Q: The target is a Eubacteriales protein containing a sporulation initiation factor Spo0A C-terminal domain: MSMTTILETLRPFGITRCYKGFPLTVYAIHLAVMEEDRLEEITEKIYRETADHFGCKWTAVERNLRTVVSRAWQVNPDLLCRMAGYPLTAAPTASEFIEIIASYIIRSRQTS

The starting antibody Fv, numbered sequentially along each chain, is: VH: QVQLQESGPGLVKPSETLSLTCTVSGFSISDYRLHWVRQAPGKGLEWLGVIQRDGTKTYNTPFTSRLTISVDTSKNQFSLKLSSVTAADTAVYYCARQKLLGRFHWGQGTLVTVSS VL: EIVLTQSPDFQSVTPKEKVTITCRASQSVSTFLHWYQQKPDQSPKLLIKHASLLLSGIPSRFSGSGSGTDFTLTINSLEAEDAATYYCQQSYKWPLTFGQGTKLEIK

Co-folded model of the target and the binder:
């Protein structure tokens, strides 16, 4: 899957290449785009694999994603709700966020 | 693995309160939206309501005066109370957690019969 | 409230034939329309999410299409195990709503 698509999807949330955790975030979303069922076992199938790829602890990946979610919710909650297809009354979990972004990307490819 | 199991009385008398509990395993209920859906025998699915992570509740319009959904995070359980039941409330009741974007993880369902 | 109307309510179908089920929403739901299969005495099973995305493990004979208000579930070559009731469900606005269901039987 093109990493450029993930980059463009994250830009409206203020999550860009200048953000330190950006590579971890993009890779985690990439794994979900390639195989959405990874979200059923997010620690083993997304966090640990992302951590192994970047040579860090999986808990750092999880913390990075929670920070990204908080920023996305602050910067553009309306867009996040529209992408989710449900009213969100609070910031989603890291797992929900990855699902929202990955499913949005997958849907965007099928409507072209 | 994610599991949801409904429990409660299979028989409820008219005008009484139907009370069900959903016990879950494999996830923390505080991280998900929790739903109740029912299906009268031979009929379609009817969404009853949801409780959000933050405790915000939304009930389907016909049930706003009779329905209460609640959560007990310490027991990993959530529950349904439907007051003033009639025979029309006879149904299989399902609990579900919602993954965003339309994916429900359903319980196996429990039949509740409203009869004298 | 968004009303979903399915067509037909019931259909008896010969194996290997193509089956088409429609779902019409009373207002636009964009692509936030999902299809479930329910066999007797079972919980509903999600087949297709977001109008056209087939879930892993679902046979490729199932497909979905549409956006806005008009949606279609297609089974290209019906098999005996496909006898079930099919529901559409929208996730665009609260309250969440289901179509009334389409029951498929095998001749």
């Amino acid at each position: 899957m093109s990493m450029t698509t993930i980059l463009e999807t994250l830009r409206p949330f203020g999550i860009t290449r200048c953000y330190k955790g950006f590579p971890l975030t993009v890779y985690a979303i990439h794994l979900a785009v390639m195989e959405e069922d990874r979200l059923e076992e997010i620690t083993e199938k997304i966090y640990r694999e992302t951590a192994d790829h970047f040579g860090c602890k999986w808990t750092a990946v999880e913390r990075n994603l929670r920070t990204v979610v908080s920023r996305a919710w602050q910067v553009n909650p309306d867009l996040l709700c529209r992408m989710a297809g449900y009213p969100l009354t609070a910031a989603p979990t890291a797992s929900e966020f990855i699902e929202i972004i990955a499913s949005y990307i997958i849907r965007s490819r099928q409507t072209s | 693995q994610v599991q949801l199991q409904e429990s409660g009385p299979g028989l409820v008398k008219p005008s009484e309160t139907l009370s069900l509990t959903c016990t879950v395993s494999g996830f923390s209920i505080s991280d998900y939206r929790l739903h109740w859906v029912r299906q009268a025998p031979g009929k379609g699915l009817e969404w009853l309501g949801v409780i959000q992570r933050d405790g915000t509740k939304t009930y389907n319009t016909p049930f706003t005066s009779r329905l209460t959904i609640s959560v007990d995070t310490s027991k990993n359980q959530f529950s349904l109370k439907l007051s003033s039941v009639t025979a029309a409330d006879t149904a299989v009741y399902y609990c579900a957690r919602q993954k965003l974007l339309g994916r429900f993880h359903w319980g196996q369902g429990t039949l509740v019969t409203v009869s004298s | 409230e968004i009303v979903l109307t399915q067509s037909p309510d019931f259909q008896s179908v010969t194996p290997k034939e193509k089956v088409t089920i429609t779902c019409r929403a009373s207002q636009s739901v964009s692509t936030f329309l999902h299809w479930y299969q329910q066999k007797p005495d079972q919980s509903p099973k999600l087949l297709i999410k977001h109008a056209s995305l087939l879930l892993s493990g679902i046979p490729s004979r199932f497909s979905g299409s549409g956006s806005g208000t008009d949606f279609t579930l297609t089974i290209n070559s019906l098999e005996a195990e496909d006898a079930a009731t099919y529901y559409c469900q929208q996730s665009y606005k609260w309250p969440l709503t289901f179509g009334q269901g389409t029951k498929l039987e095998i001749k």

What is the site like?

A: It spans helices bearing target Glu36, Leu39, Glu40, Glu96, Glu99 and Arg107, and a loop including target Gly85, Tyr86 and Pro87. All structures and outcomes here are predictions, with no measurements behind them.

Q: The first trial puts asparagine in place of heavy-chain Leu100 and phenylalanine in place of heavy-chain Leu101. What happens?

A: The pair is inferior by the score. Neither design docks reliably, so contacts cannot explain why. The start remains the template, meaning the best design so far.

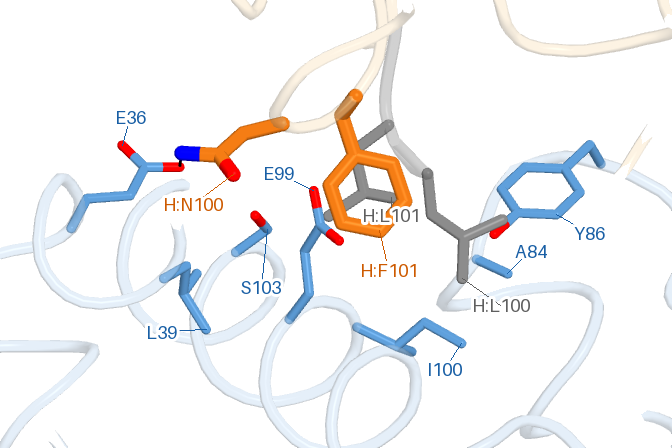
Heavy-chain Asn100 and Phe101 near target Leu39 and Tyr86, with old side chains gray, new ones orange and target residues blue. The close-ups each come from a single predicted structure, whose polar contacts are dashed; the text follows the consensus of the predictions, so the two can differ.

Q: And phenylalanine in place of heavy-chain Lys99?

A: This is predicted to bind better and becomes the template. A credible pose emerges, with the ring against target Glu40, perhaps covering the nonpolar stem of that side chain.

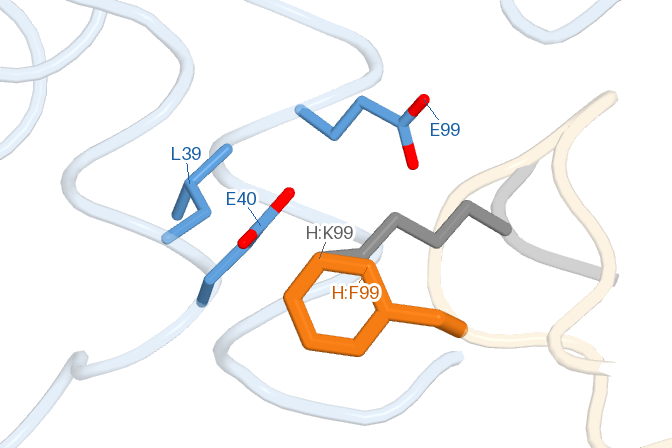
Heavy-chain Phe99 with target Leu39, Glu40 and Glu99.

Q: What about isoleucine in place of heavy-chain Asp54 and tyrosine in place of heavy-chain Leu101?

A: The calculation strongly disfavors them. Asp54 only grazes target Ala90, but Leu101 nestles against target Ala84, Tyr86 and Ile100. Tyrosine may crowd that patch, though the variant's placement is uncertain and either mutation could be responsible.

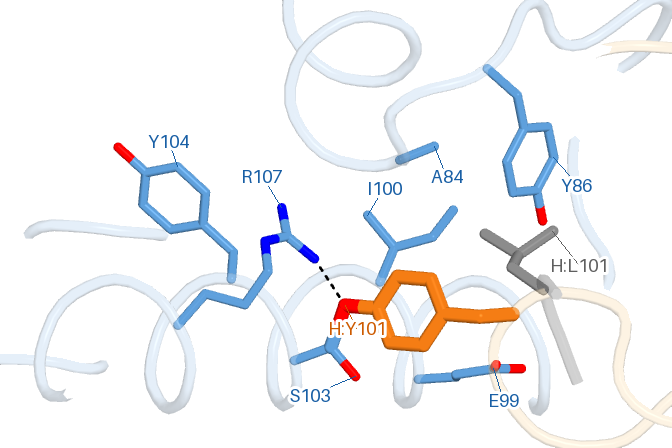
Heavy-chain Tyr101 with target Ala84, Tyr86 and Ile100.

Q: Suppose valine goes in place of heavy-chain Thr58, asparagine in place of light-chain Phe32 and glutamate in place of light-chain Lys93?

A: The result is far superior by the score, and all three carry forward. Asn32 keeps phenylalanine's contact with target Gly85 but not with target Arg107. Position 58 still has no lasting contact, and position 93 still skims target Pro87. Heavy-chain Leu100 gains target Ser95, while heavy-chain Phe99 leaves target Glu40. These shifts do not clearly explain the gain.

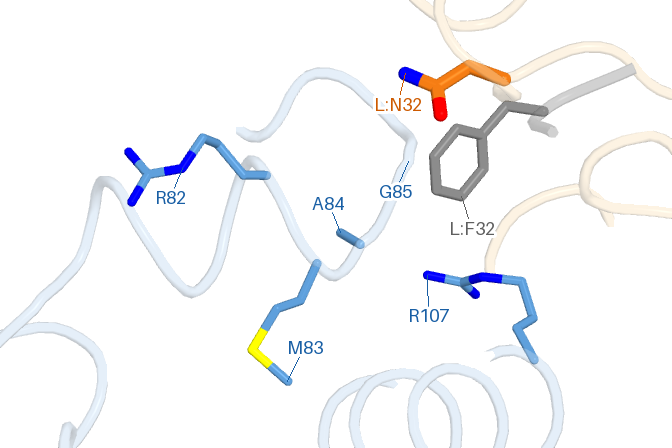
Light-chain Asn32 with target Gly85 and Arg107.

Q: How about tyrosine in place of light-chain Ser56 and isoleucine in place of light-chain Glu93?

A: They are predicted to weaken binding greatly. Serine's hydrogen bond to target Asp37 disappears, and tyrosine finds no stable partner. Position 93 stays marginal. Contacts shift elsewhere, and even a new salt bridge from heavy-chain Arg53 to target Glu96 apparently cannot compensate.

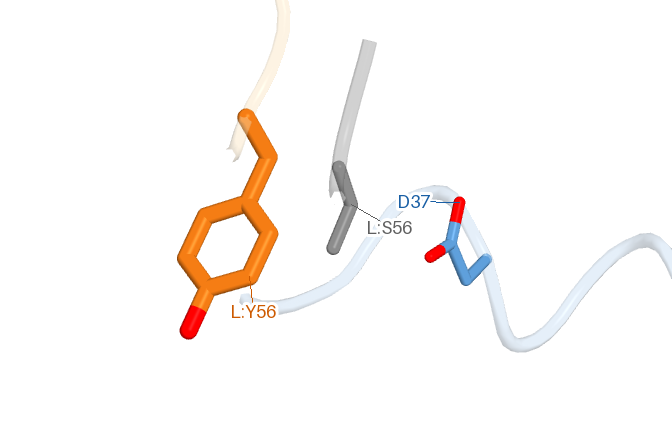
Light-chain Tyr56 with target Asp37.

Q: What comes of arginine in place of heavy-chain Gln52 and leucine in place of heavy-chain Arg103?

A: This variant is far inferior by the score and has no dependable pose. In the template, Gln52 hydrogen-bonds to target Thr89 and Arg103 forms a salt bridge with target Glu40. Leucine cannot pair charges, and arginine may be too long at 52.

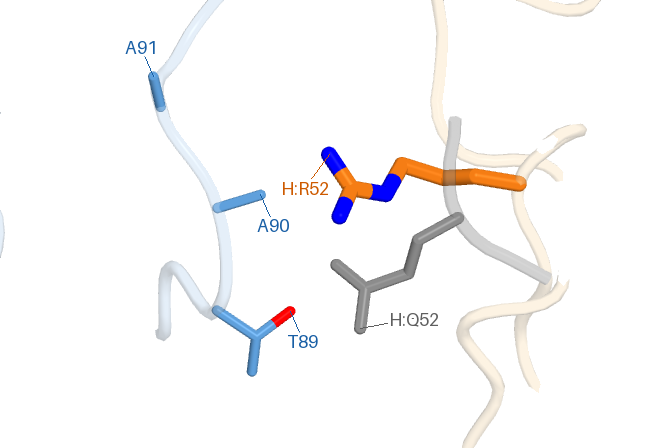
Heavy-chain Arg52, overlaid on the template's pose, with target Thr89, Ala90 and Ala91.

Q: And alanine in place of both heavy-chain Arg33 and light-chain Ser91?

A: Predicted binding is much worse, with no clear docking. Arg33 pairs with target Glu96, while Ser91 hydrogen-bonds to the backbone of target Gly85 and rests against target Tyr86. Alanine offers neither charge nor hydroxyl, which plausibly explains the drop.

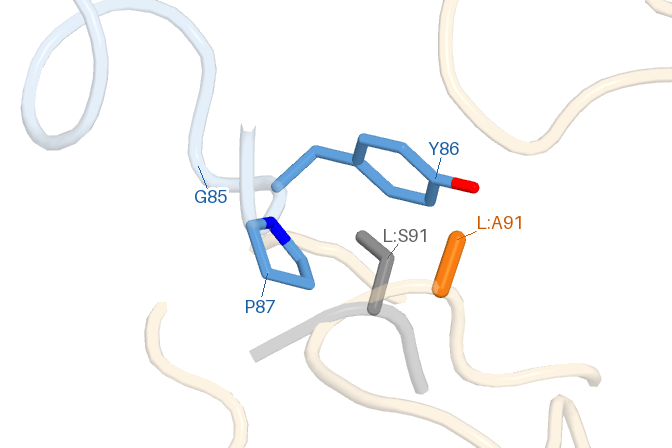
Light-chain Ala91 with target Gly85, Tyr86 and Pro87.

Q: What of glutamate in place of heavy-chain Arg33, asparagine in place of heavy-chain Leu101 and tyrosine in place of light-chain Ser52?

A: They are heavily disfavored by the calculation, and the pose is unresolved. Glutamate may repel target Glu96, arginine's former partner, and asparagine brings polarity to leucine's largely nonpolar patch. Ser52 only brushes target Gln110.

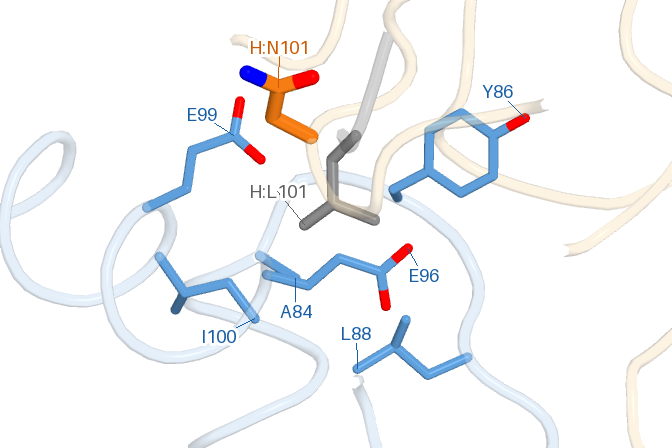
Heavy-chain Asn101, overlaid on the template's pose, with target Ala84, Tyr86 and Ile100.

Q: How does glycine in place of heavy-chain Leu101 fare with valine in place of heavy-chain Gly102?

A: The pair is predicted to strengthen binding and joins the template. Glycine gives up leucine's packing and its backbone hydrogen bond to target Glu99, but Val102 now presses on target Tyr86, which Gly102 hardly reaches. Heavy-chain Leu100 shifts from target Ser95 and Glu99 to Glu40. Glycine's flexibility may help seat the valine, though neither mutation is tested alone.

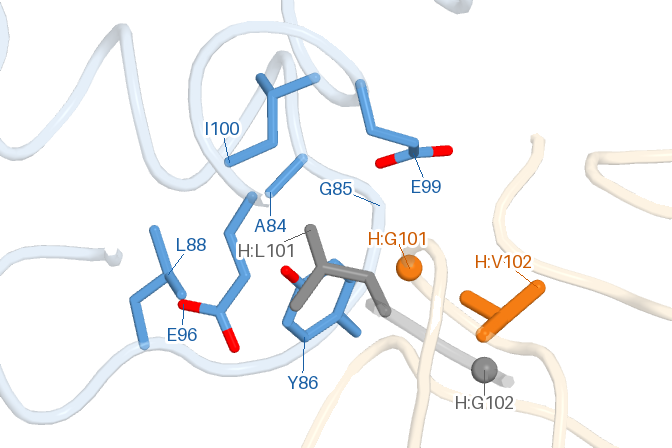
Heavy-chain Gly101 and Val102 with target Tyr86 and Glu99.

Q: What about asparagine in place of heavy-chain Gln52, with threonine in place of both heavy-chain Leu100 and light-chain Ser91?

A: By the score, this is far inferior. Positions 52 and 91 keep their hydrogen bonds, but Thr100 touches only target Leu39, where leucine also reaches Glu40. Light-chain His50 loses its hydrogen bond to target Arg107. These losses may outweigh new packing elsewhere.

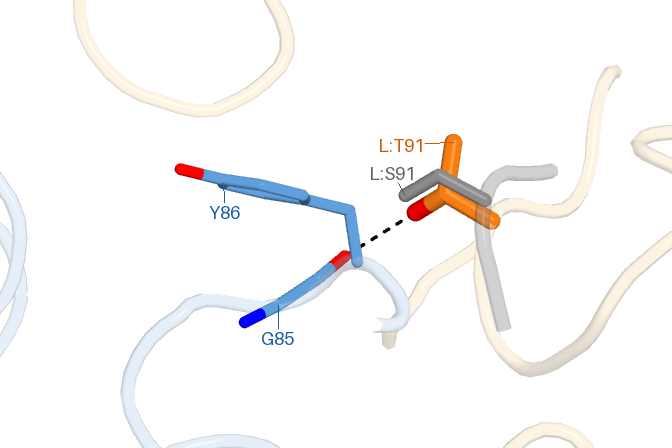
Light-chain Thr91 with target Gly85 and Tyr86.

Q: And leucine in place of heavy-chain Gln98, with threonine in place of both heavy-chain Leu100 and light-chain Leu53?

A: This design is predicted to bind much worse and cannot be placed reliably. Gln98 lightly touches target Tyr86, Leu100 lies against target Leu39 and Glu40, and Leu53 against target Ile106. The shorter, more polar threonines may cover those surfaces poorly.

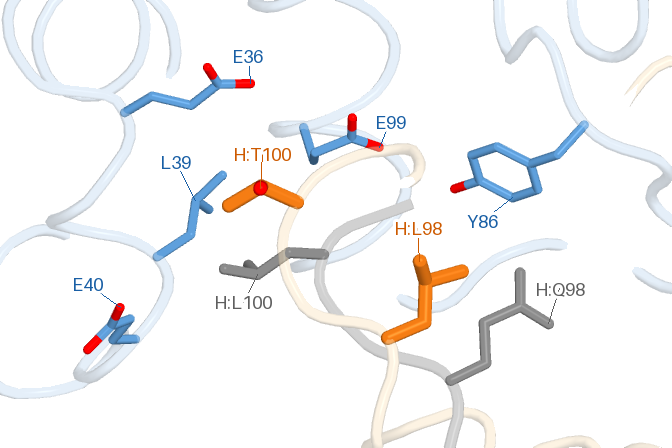
Heavy-chain Leu98 and Thr100 with target Leu39, Glu40 and Tyr86.

Q: What does leucine in place of heavy-chain Gln98 do alone?

A: It suffices to weaken predicted binding sharply. Only a faint touch on target Tyr86 is lost, too little to explain this. Glutamine might instead support the shape of the antibody's loop.

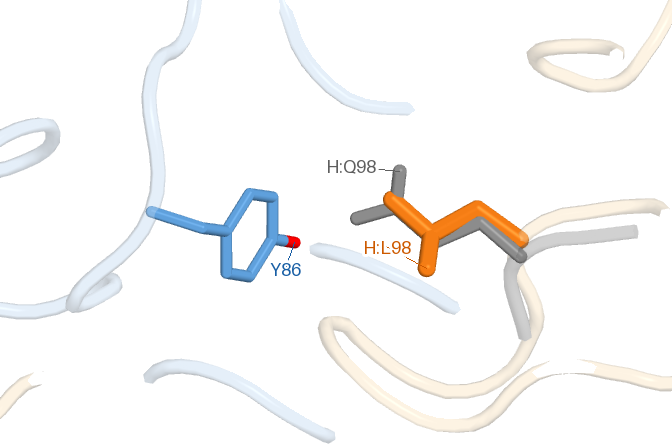
Heavy-chain Leu98 with target Tyr86.

Q: What if leucine in place of heavy-chain Gln98 accompanies threonine in place of light-chain Leu53?

A: The calculation strongly disfavors that too. Thr53 trades packing against target Ile106 for a hydrogen bond to target Gln110. Leu98, again without a lasting contact, could account for the decline by itself.

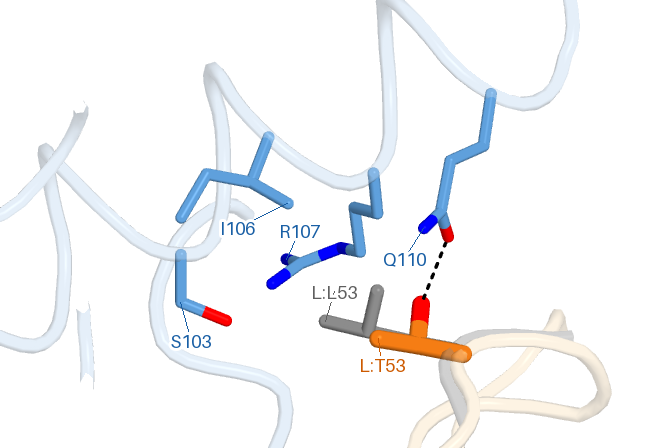
Light-chain Thr53 with target Ile106 and Gln110.

Q: In the light chain, how about aspartate in place of Asn32, arginine in place of Lys49 and asparagine in place of Ser91?

A: Binding is predicted to be worse. Asp32 still meets target Gly85, but Asn91 loses the hydrogen bond to that residue's backbone. Arg49 keeps lysine's salt bridge to target Glu36 and loses the one to Glu99. It hydrogen-bonds to target Ser103 but approaches target Arg107, which may repel it.

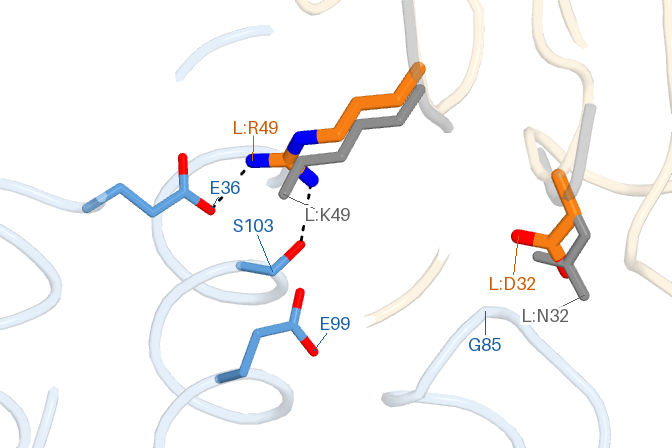
Light-chain Arg49 and Asp32 with target Glu36, Gly85, Glu99 and Ser103.

Q: And leucine in place of heavy-chain Gln98 with threonine in place of heavy-chain Leu100?

A: The score rates this far inferior. Position 100 moves from target Leu39 and Glu40 to Glu36, Leu98 holds no stable contact, and light-chain Leu53 leaves target Ile106. Since Leu98 is costly alone, threonine's share is unclear.

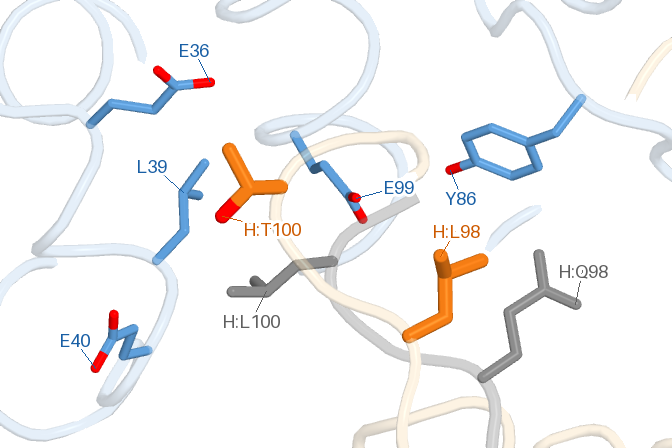
Heavy-chain Leu98 and Thr100 with target Glu36, Leu39, Glu40 and Tyr86.

Q: Which design is best overall?

A: The template carrying heavy-chain Val58, Phe99, Gly101 and Val102 with light-chain Asn32 and Glu93. It is predicted to bind far better than the start, through a confidently modelled interface: VH: QVQLQESGPGLVKPSETLSLTCTVSGFSISDYRLHWVRQAPGKGLEWLGVIQRDGTKVYNTPFTSRLTISVDTSKNQFSLKLSSVTAADTAVYYCARQFLGVRFHWGQGTLVTVSS VL: EIVLTQSPDFQSVTPKEKVTITCRASQSVSTNLHWYQQKPDQSPKLLIKHASLLLSGIPSRFSGSGSGTDFTLTINSLEAEDAATYYCQQSYEWPLTFGQGTKLEIK

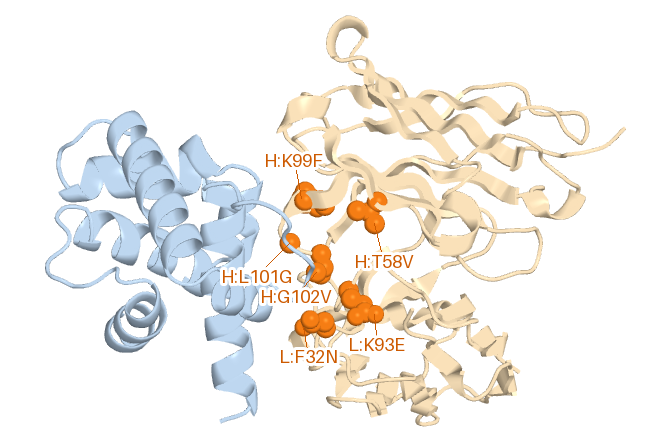
The final complex, with the target pale blue, the binder pale orange and mutated side chains as orange spheres.

Q: What does this target want from a binder?

A: The predictions favor positive charges facing its glutamates: heavy-chain Arg33 and Arg53 at target Glu96, and light-chain Lys49 at target Glu36 and Glu99.

They favor nonpolar packing from heavy-chain Leu100 on target Leu39 and Glu40, heavy-chain Val102 on target Tyr86, light-chain Leu53 on target Ile106 and light-chain Trp94 on target Pro87. Polar side chains complete the interface, with light-chain Asn32 and Ser91 at target Gly85, light-chain His50 at target Arg107 and heavy-chain Gln52 at target Thr89.

The clearest mutation to avoid is leucine in place of heavy-chain Gln98. Less certainly, because those mutations come in groups, the predictions discourage removing salt bridges, shortening heavy-chain Leu100, or putting aromatic rings at heavy-chain 101 or light-chain 56.